# Side-chain changes in a minibinder against a lipocalin-like protein

The target was a lipocalin-like domain-containing protein from Flavobacteriaceae.

Target sequence: MKKLAFAVTILICCINMKCESNEDDLIDASNLLIGNWSEVQYDKENITFKRQNSLPENTYGISFRAKGNLVERSSGWCGTPPLHFSDYNGTWELTENVITITQNHFPNNYVWRIISVTETELVVTKALSEQEQDYRILMSLFDDINELIDGIACENAEDWAFAPYGSKSCGGPQGYVAYPKSIDVEAFLEKVEIYTQAENEYNIKWSVFSTCDITPQPTAVVCENGFPILKY

Starting binder: SEEEFEARRKMLRMQIFFELLLKYFSNSDDLSKLMYEANEMKREYAVKYGNSKYYPKLVAFMKEKLEEFLKKR

The two are predicted to dock like this:
């Protein structure tokens, strides 16, 4: 099917970089977007890059080149370190502060809005749909849960418990989360409930599909290499 | 080590977020956008933890879930 061919195409990482590096080392005063950008950092929907003289080896980067040409240096889906990076060609178009990027090897585009661009830094944001905004709220609520247990090692299994979290559209929890008994358990379970209610509302608002299989409940928490593992 | 512990914790967080991403696309035909977002999530983790022993585990998890998601469609 075309869906599988799409996934296979994205997973192919066999094309080595062409000799296109070091083009245009100079900053273009007429359009600061032109240049090589790497050292990516993520903050929610914001993406920050640092300007480089050339795309660094062995790291993600993007080069906005003259005449709307673009090179994206990415490791693809080869997960075994050390990561192997390949260059992918595309095009870009700038209208006011909106960048439209098109990948040549796949007929799609995506849109970034420039927050700022300087001789040293590029900050862009992604335009988020209402559903994407709602999804990112769920991620933030889940992070609130994790902050309460962050950094606590699982040394003795008897010091840990588990609780259901989340909501499937067909009913029942999304899964289970382990927590140490040493924390403020009431506060933790309150944050879990806030997440659970928000996911339920998300599923209703966006008509999210789920299977009607019952999520298995764990029988125990065990500690493996300092981490709580749920046993089913 | 503290760095290794954090790398695993962040991998487990990303696995949950990736399953949530797939839930967002359960009613969508926009597979190009799904793959873009999946690549962004993978890349966000790799920025700090791409050389950790947990990165291959995250990539394998995401591949498995993507294949499973695509087969059901």
């Amino acid at each position: 099917m075309k869906k599988l061919a799409f996934a296979v195409t994205i997973l192919i990482c066999c094309i080595n970089m062409k000799c296109e590096s070091n083009e245009d080392d100079l900053i273009d005063a007429s359009n600061l977007l032109i240049g090589n950008w790497s050292e990516v950092q993520y903050d929610k929907e914001n993406i920050t890059f640092k300007r480089q003289n050339s795309l660094p080896e062995n790291t993600y980067g993007i080069s906005f080149r003259a005449k709307g040409n673009l090179v994206e240096r990415s490791s693809g889906w080869c997960g075994t370190p050390p990561l192997h990076f390949s260059d992918y060609n595309g095009t870009w178009e700038l209208t006011e502060n909106v960048i439209t990027i098109t990948q040549n090897h796949f007929p799609n585009n995506y849109v970034w809005r420039i927050i700022s661009v300087t001789e040293t830094e590029l900050v862009v944001t992604k335009a988020l749909s209402e559903q994407e905004q709602d999804y990112r709220i769920l991620m933030s609520l889940f992070d609130d849960i994790n902050e309460l247990i962050d950094g606590i090692a699982c040394e003795n299994a008897e010091d840990w418990a588990f609780a259901p979290y989340g909501s499937k559209s067909c009913g029942g929890p999304q899964g289970y989360v382990a927590y140490p008994k040493s924390i403020d358990v009431e506060a933790f379970l309150e944050k879990v409930e806030i997440y659970t209610q928000a996911e339920n509302e998300y599923n209703i608002k966006w008509s999210v599909f789920s299977t009607c299989d019952i999520t298995p409940q764990p029988t125990a928490v065990v500690c493996e290499n300092g981490f709580p593992i749920l046993k089913y | 080590s503290e760095e290794e512990f954090e790398a695993r914790r962040k991998m487990l967080r990303m696995q949950i977020f990736f399953e949530l991403l797939l839930k967002y696309f359960s009613n969508s035909d926009d597979l190009s956008k799904l793959m873009y977002e999946a690549n962004e999530m993978k890349r966000e983790y790799a920025v700090k933890y791409g050389n950790s022993k947990y990165y291959p585990k995250l990539v394998a998890f995401m591949k498995e879930k993507l294949e499973e998601f695509l087969k059901k469609r």

All structures and binding changes described here were predicted by computation, and none was observed experimentally.

## Arg43→Asn

Binder Arg43, in helix 2, packed on target Tyr60 and formed a salt bridge with target Glu72. Asparagine was predicted to bind about as well as the incumbent, the best design so far, so the starting sequence stayed. Asn43 only grazed target Tyr42, Tyr60 and Ser75, suggesting that the salt bridge was dispensable.

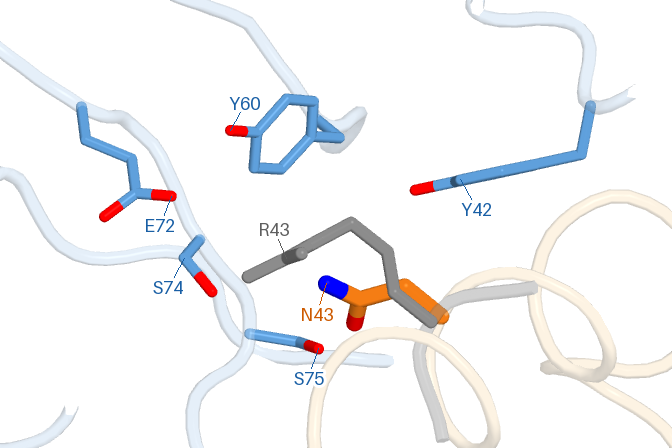
Arg43→Asn near target Tyr60 and Glu72, with the old side chain gray, the new one orange and target residues blue. Only one of the repeated predictions is pictured each time, with dashes for its possible hydrogen bonds; the description keeps to bonds found in a majority of the models.

## Glu37→Asn, Val47→Leu and Arg73→Ala

In helix 2, binder Glu37 paired with target Lys126 and Arg136, and binder Val47 touched target Tyr42. The binder's terminal Arg73 had no steady contact. After these changes, computed affinity fell far below the incumbent's. No reliable pose emerged. Removing Glu37's charge was a plausible cause, but was never tested alone.

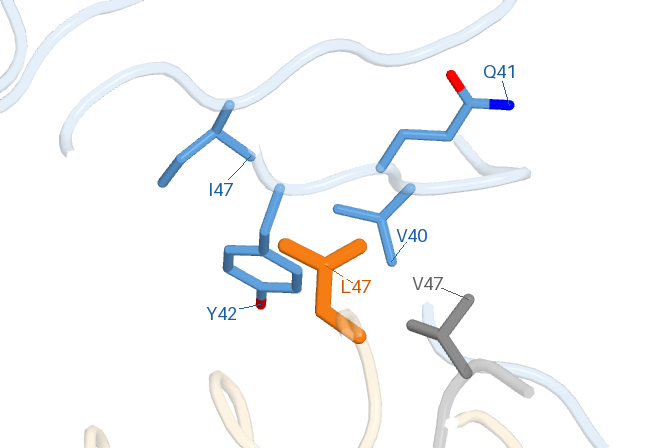
Val47→Leu near target Tyr42 and Ile47, overlaid on the earlier pose.

## Leu31→Ile and Ala38→Pro

Also in helix 2, binder Leu31 made no lasting contact, while Ala38 lay against target Trp77. The pair of changes was predicted to reduce affinity. Pro38 still touched that tryptophan, but binder Met35 and Asn39 no longer packed on it. Proline lacks a backbone amide hydrogen and may have distorted the middle of the helix.

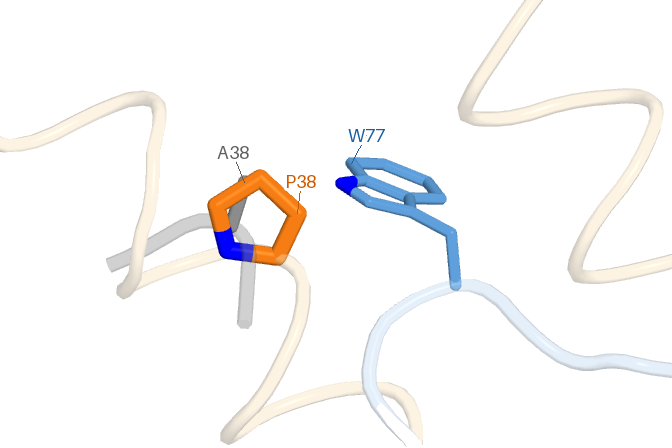
Ala38→Pro beside target Trp77.

## Ser32→Ala and Leu70→Trp

Binder Ser32, early in helix 2, rested on target Phe106 and Asn108, whereas binder Leu70, in helix 3, had no steady target partner. The variant was expected to bind far worse. Its pose was uncertain, so contacts could not separate a lost hydroxyl from a bulky ring disturbing the fold.

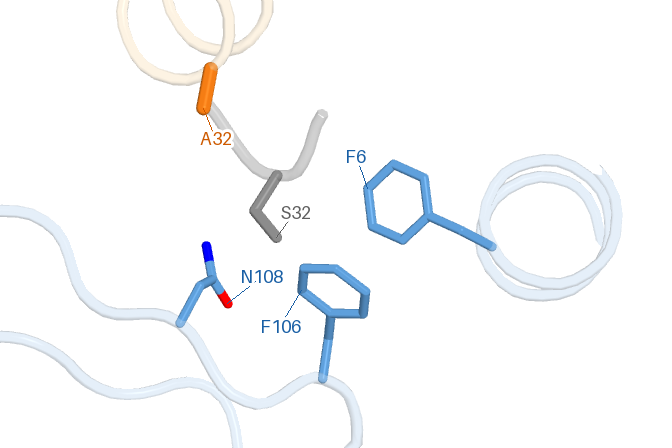
Ser32→Ala near target Phe106 and Asn108, overlaid on the earlier pose.

## Arg8→His, Glu40→Ser and Glu44→Leu

Binder Arg8, in helix 1, packed on target Phe227 and hydrogen-bonded to the backbone of target Glu224. Both binder glutamates touched target Tyr42. These changes brought a modelled loss in affinity. His8 and Leu44 kept their packing, but the hydrogen bond disappeared and Ser40 scarcely reached the tyrosine. Either loss could have contributed.

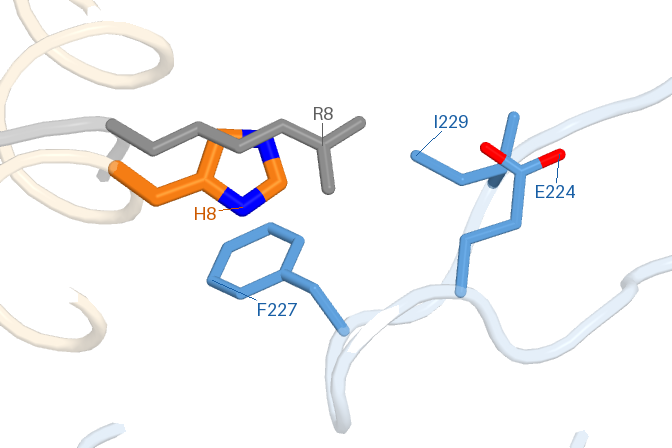
Arg8→His near target Glu224 and Phe227.

## Arg43→Lys

Binder Arg43 still contacted target Tyr60 and Glu72. Compared with the incumbent, lysine was predicted to enhance affinity, and it was carried forward. It kept both contacts and added target Tyr42, while binder Ala46 reached target Tyr60. Since uncharged asparagine had matched arginine, the benefit probably came from a slimmer chain fitting among the tyrosines.

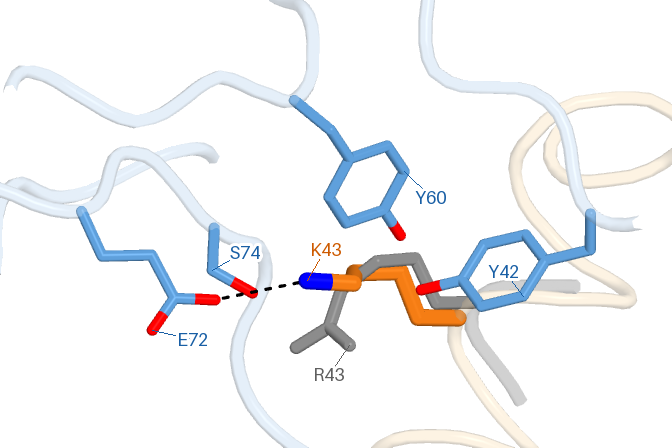
Arg43→Lys among target Tyr42, Tyr60 and Glu72.

## Ile16→Thr, Glu40→Phe and Tyr54→Phe

Binder Ile16 touched target Phe142, binder Glu40 hydrogen-bonded to target Tyr42 near the like-charged Glu72, and binder Tyr54 brushed target Phe227. Predicted binding was essentially unchanged, and the incumbent stayed. Thr16 kept its contact, Phe54 had none, and Phe40 packed on target Tyr42, Ile47 and Lys126. The new packing may have offset lost hydrogen bonds.

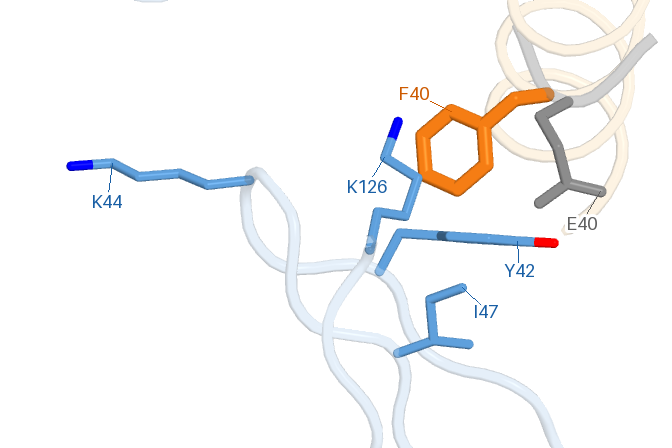
Glu40→Phe near target Tyr42, Ile47 and Lys126.

## Glu40→Tyr, Lys43→Ile and Val59→Phe

Binder Glu40 and Lys43 both met target Tyr42, with the lysine also reaching target Tyr60 and Glu72. Binder Val59, in helix 3, lay on target Trp77 and Gly79. The variant showed a large computed loss in affinity. All three replacements packed on the target, but Ile43 could not form the salt bridge, and binder Asn39 lost its hydrogen bond to target Trp77. The added bulk may have unsettled the fit.

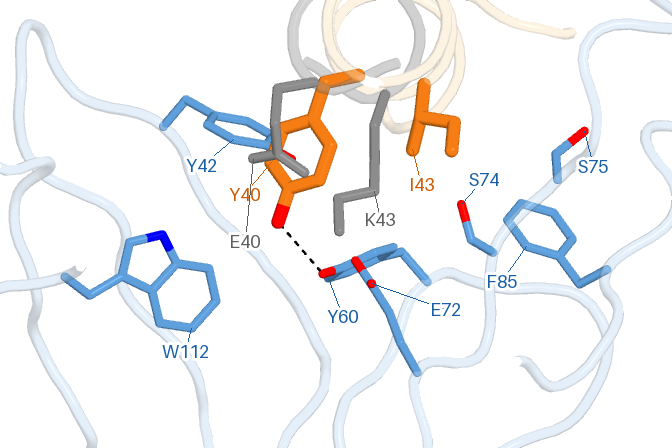
Glu40→Tyr and Lys43→Ile near target Tyr42, Tyr60 and Glu72.

## Val59→Ile

Binder Val59 sat against the target loop carrying Trp77 and Gly79. Isoleucine was predicted to preserve affinity and was not adopted. It touched the same residues, so its extra carbon apparently added little.

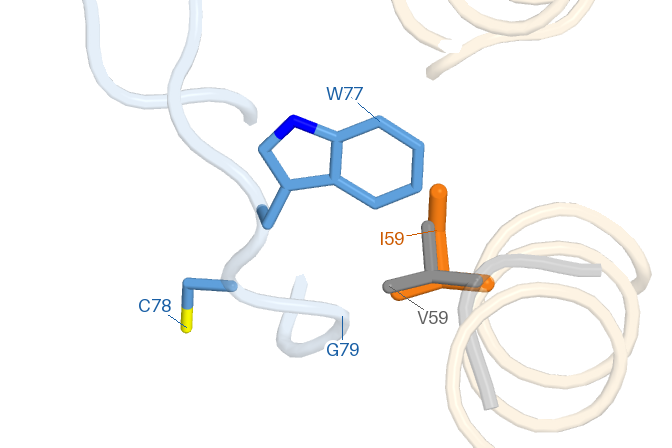
Val59→Ile beside target Trp77, Cys78 and Gly79.

## Phe5→Arg and Tyr24→Arg

In helix 1, binder Phe5 packed on target Gly151 and Phe227. Binder Tyr24 touched target Gln131 and Glu132 and hydrogen-bonded to Ser129. The arginines made no clear difference to modelled binding and were dropped. Arg5 kept target Phe227, and Arg24 formed a salt bridge with target Glu132, perhaps compensating for the lost rings.

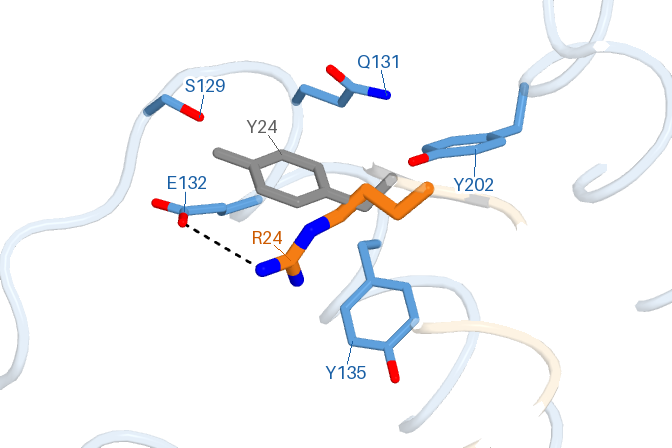
Tyr24→Arg near target Ser129, Gln131 and Glu132.

## Leu21→Met and Tyr54→Asn

Binder Leu21, in helix 1, packed on target Tyr135, while binder Tyr54 lay at the interface's fringe. After these changes, expected affinity dropped sharply. No dependable pose was found, leaving the cause open. Either side chain might have supported the binder's own fold.

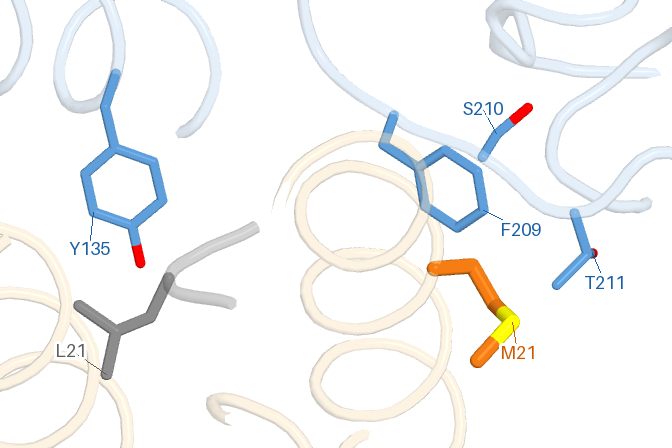
Leu21→Met near target Tyr135 and Phe209, overlaid on the earlier pose.

## Phe5→Trp

Binder Phe5 again contacted target Gly151 and Phe227. Tryptophan was predicted to maintain the incumbent's affinity, and phenylalanine stayed. The larger ring spread across target Ile152, Ala153, Gly226 and Phe227, so broader contact alone was apparently insufficient.

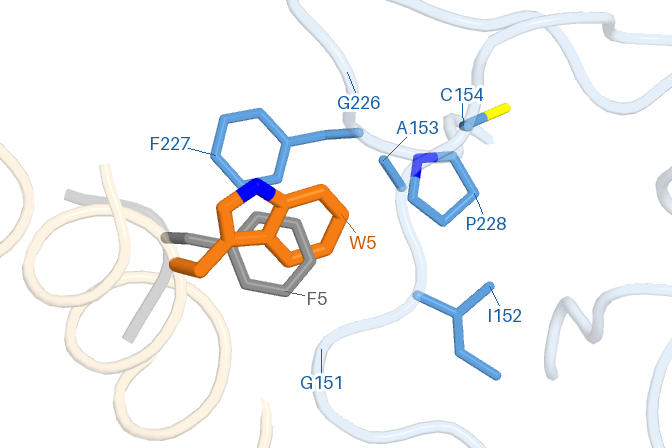
Phe5→Trp near target Ile152, Ala153, Gly226 and Phe227.

## Phe5→Trp, Phe17→Lys and Lys23→Arg

Along helix 1, binder Phe5 touched target Gly151 and Phe227, and binder Phe17 packed on target Met139 and Phe142. Binder Lys23 contacted target Ser167, Glu199 and Val208. Together the changes were predicted to make the binder bind better, and all were kept.

Trp5 retained the old contacts, and Arg23 switched to hydrogen bonding with target Gln174. Lys17 preserved the packing and paired with target Asp143, while binder Arg13 moved from that aspartate to Asp150. Lysine's hydrocarbon stem and charged tip plausibly suited this mixed patch. Trp5 alone had been neutral, pointing toward the other two changes without separating them.

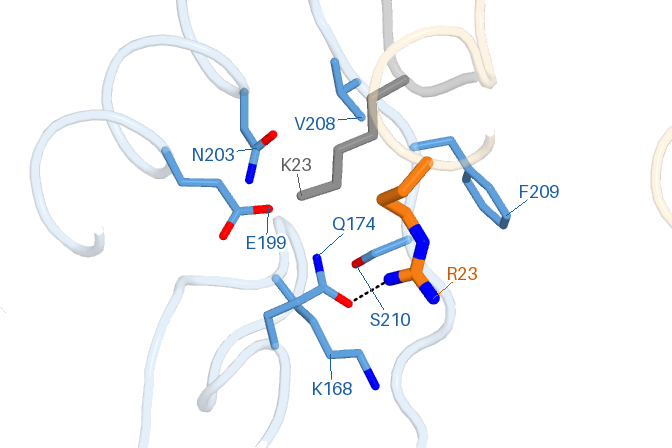
Lys23→Arg near target Gln174, Glu199 and Val208.

## Leu20→Thr

Binder Leu20, in helix 1, now packed on target Phe142 and Gln174. With threonine, computed affinity fell below the incumbent's. Thr20 only skimmed target Tyr195, and binder Lys17 lost target Phe142. The short, polar side chain probably left a hydrophobic patch underfilled.

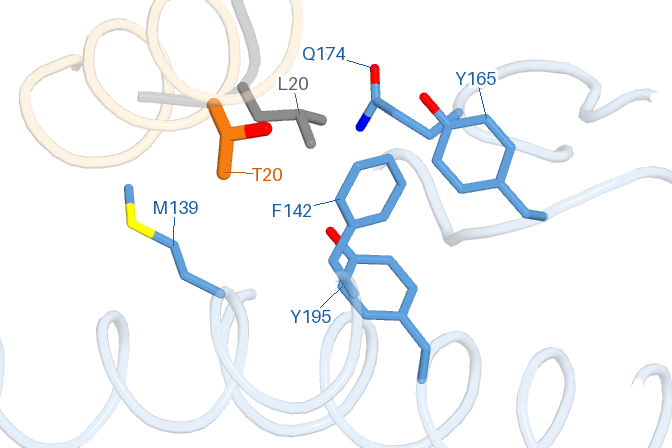
Leu20→Thr near target Phe142, Gln174 and Tyr195.

## Asn27→Tyr and Asn39→Val

Binder Asn27, in a loop, hydrogen-bonded to the backbone of target Trp206 and touched Val208. Binder Asn39 just reached target Trp77. This pair was predicted to weaken binding. Tyr27 packed on target Phe209 and Val39 on target Trp77, but the hydrogen bond vanished and helix 1 lost some packing. The new nonpolar contacts seemingly failed to compensate.

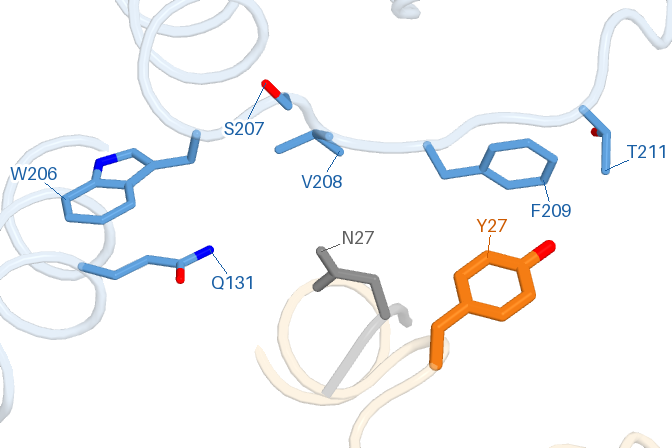
Asn27→Tyr near target Trp206, Val208 and Phe209.

## Arg13→Ile and Tyr24→Asn

Binder Arg13 hydrogen-bonded to target Asn146 and paired with Asp150. Binder Tyr24 now nestled among target Tyr135, Leu138, Met139 and Tyr202, hydrogen-bonding to Tyr195. The variant was modelled to bind worse. Ile13 kept only packing on target Asn146. Asn24 hydrogen-bonded to target Gln131 and Tyr202 but packed only on Tyr135. Lost charge and lost ring packing could both have mattered.

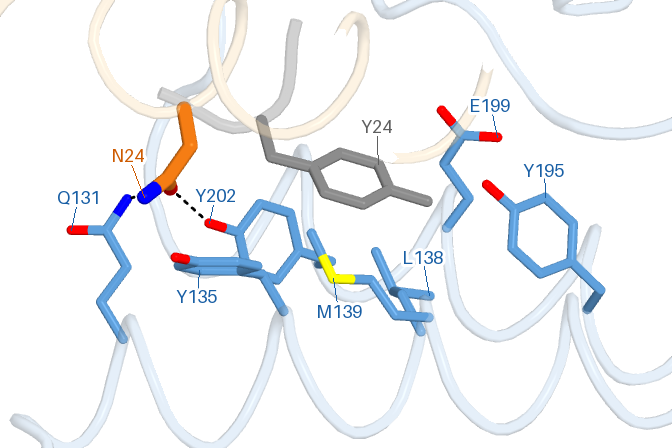
Tyr24→Asn near target Tyr135, Leu138, Met139 and Tyr202.

## Arg8→Lys and Lys33→Pro

Binder Arg8 packed on target Phe227, and binder Lys33 on target Glu132. These changes gave a predicted gain in affinity and were both retained. Each kept its partner, while binder Leu20, Tyr24 and Phe25 gained contacts with target Met139, Glu199 and Gln131, respectively. Unlike position 38, position 33 lay near the start of helix 2, where proline is easier to accommodate. It may have steadied the helix, although neither change was isolated.

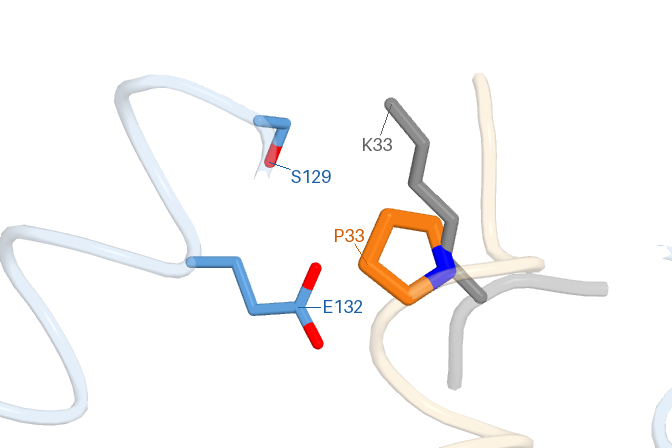
Lys33→Pro near target Ser129 and Glu132.

## What this target wants from a binder

The best design carried Phe5→Trp, Arg8→Lys, Phe17→Lys, Lys23→Arg, Lys33→Pro and Arg43→Lys. It was predicted to bind far better than the starting binder, in a confidently modelled pose.

Final binder: SEEEWEAKRKMLRMQIKFELLLRYFSNSDDLSPLMYEANEMKKEYAVKYGNSKYYPKLVAFMKEKLEEFLKKR

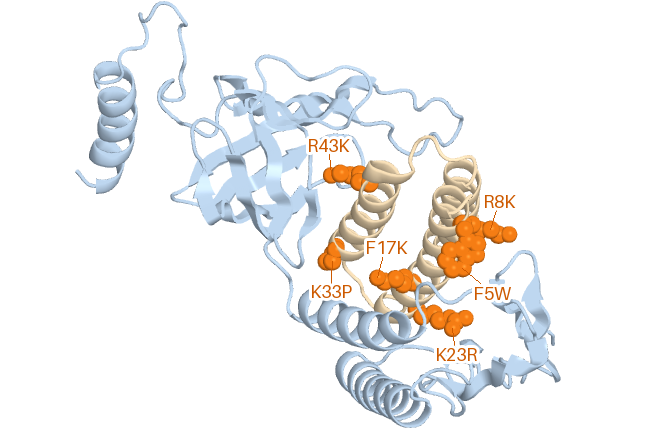
The final complex, with the target pale blue, the binder pale orange and changed side chains as orange spheres.

On binder helix 1, the predictions favored positive side chains at 13 and 17, facing target Asp150 and Asp143, and leucine at 20 against target Met139 and Phe142. Arg23 met target Gln174, and Tyr24 filled the site around target Tyr135 and Tyr202, although arginine had been tolerated there earlier. Position 5, beside target Phe227, was permissive.

On helix 2, they favored lysine at 43 against target Tyr60, with proline at 33 and glutamate at 37 supported less directly. Binder Ala38, Lys42, Val59, Met62 and Lys63 surrounded target Trp77, and position 59 accepted valine or isoleucine.

The clearest change to avoid was shortening binder Leu20 to threonine. Combined changes also argued, less conclusively, against mid-helix proline, removing the charges at 13 or 37, replacing the loop's Asn27 with a ring, and adding bulk at 40 and 59 while swapping Lys43 for isoleucine.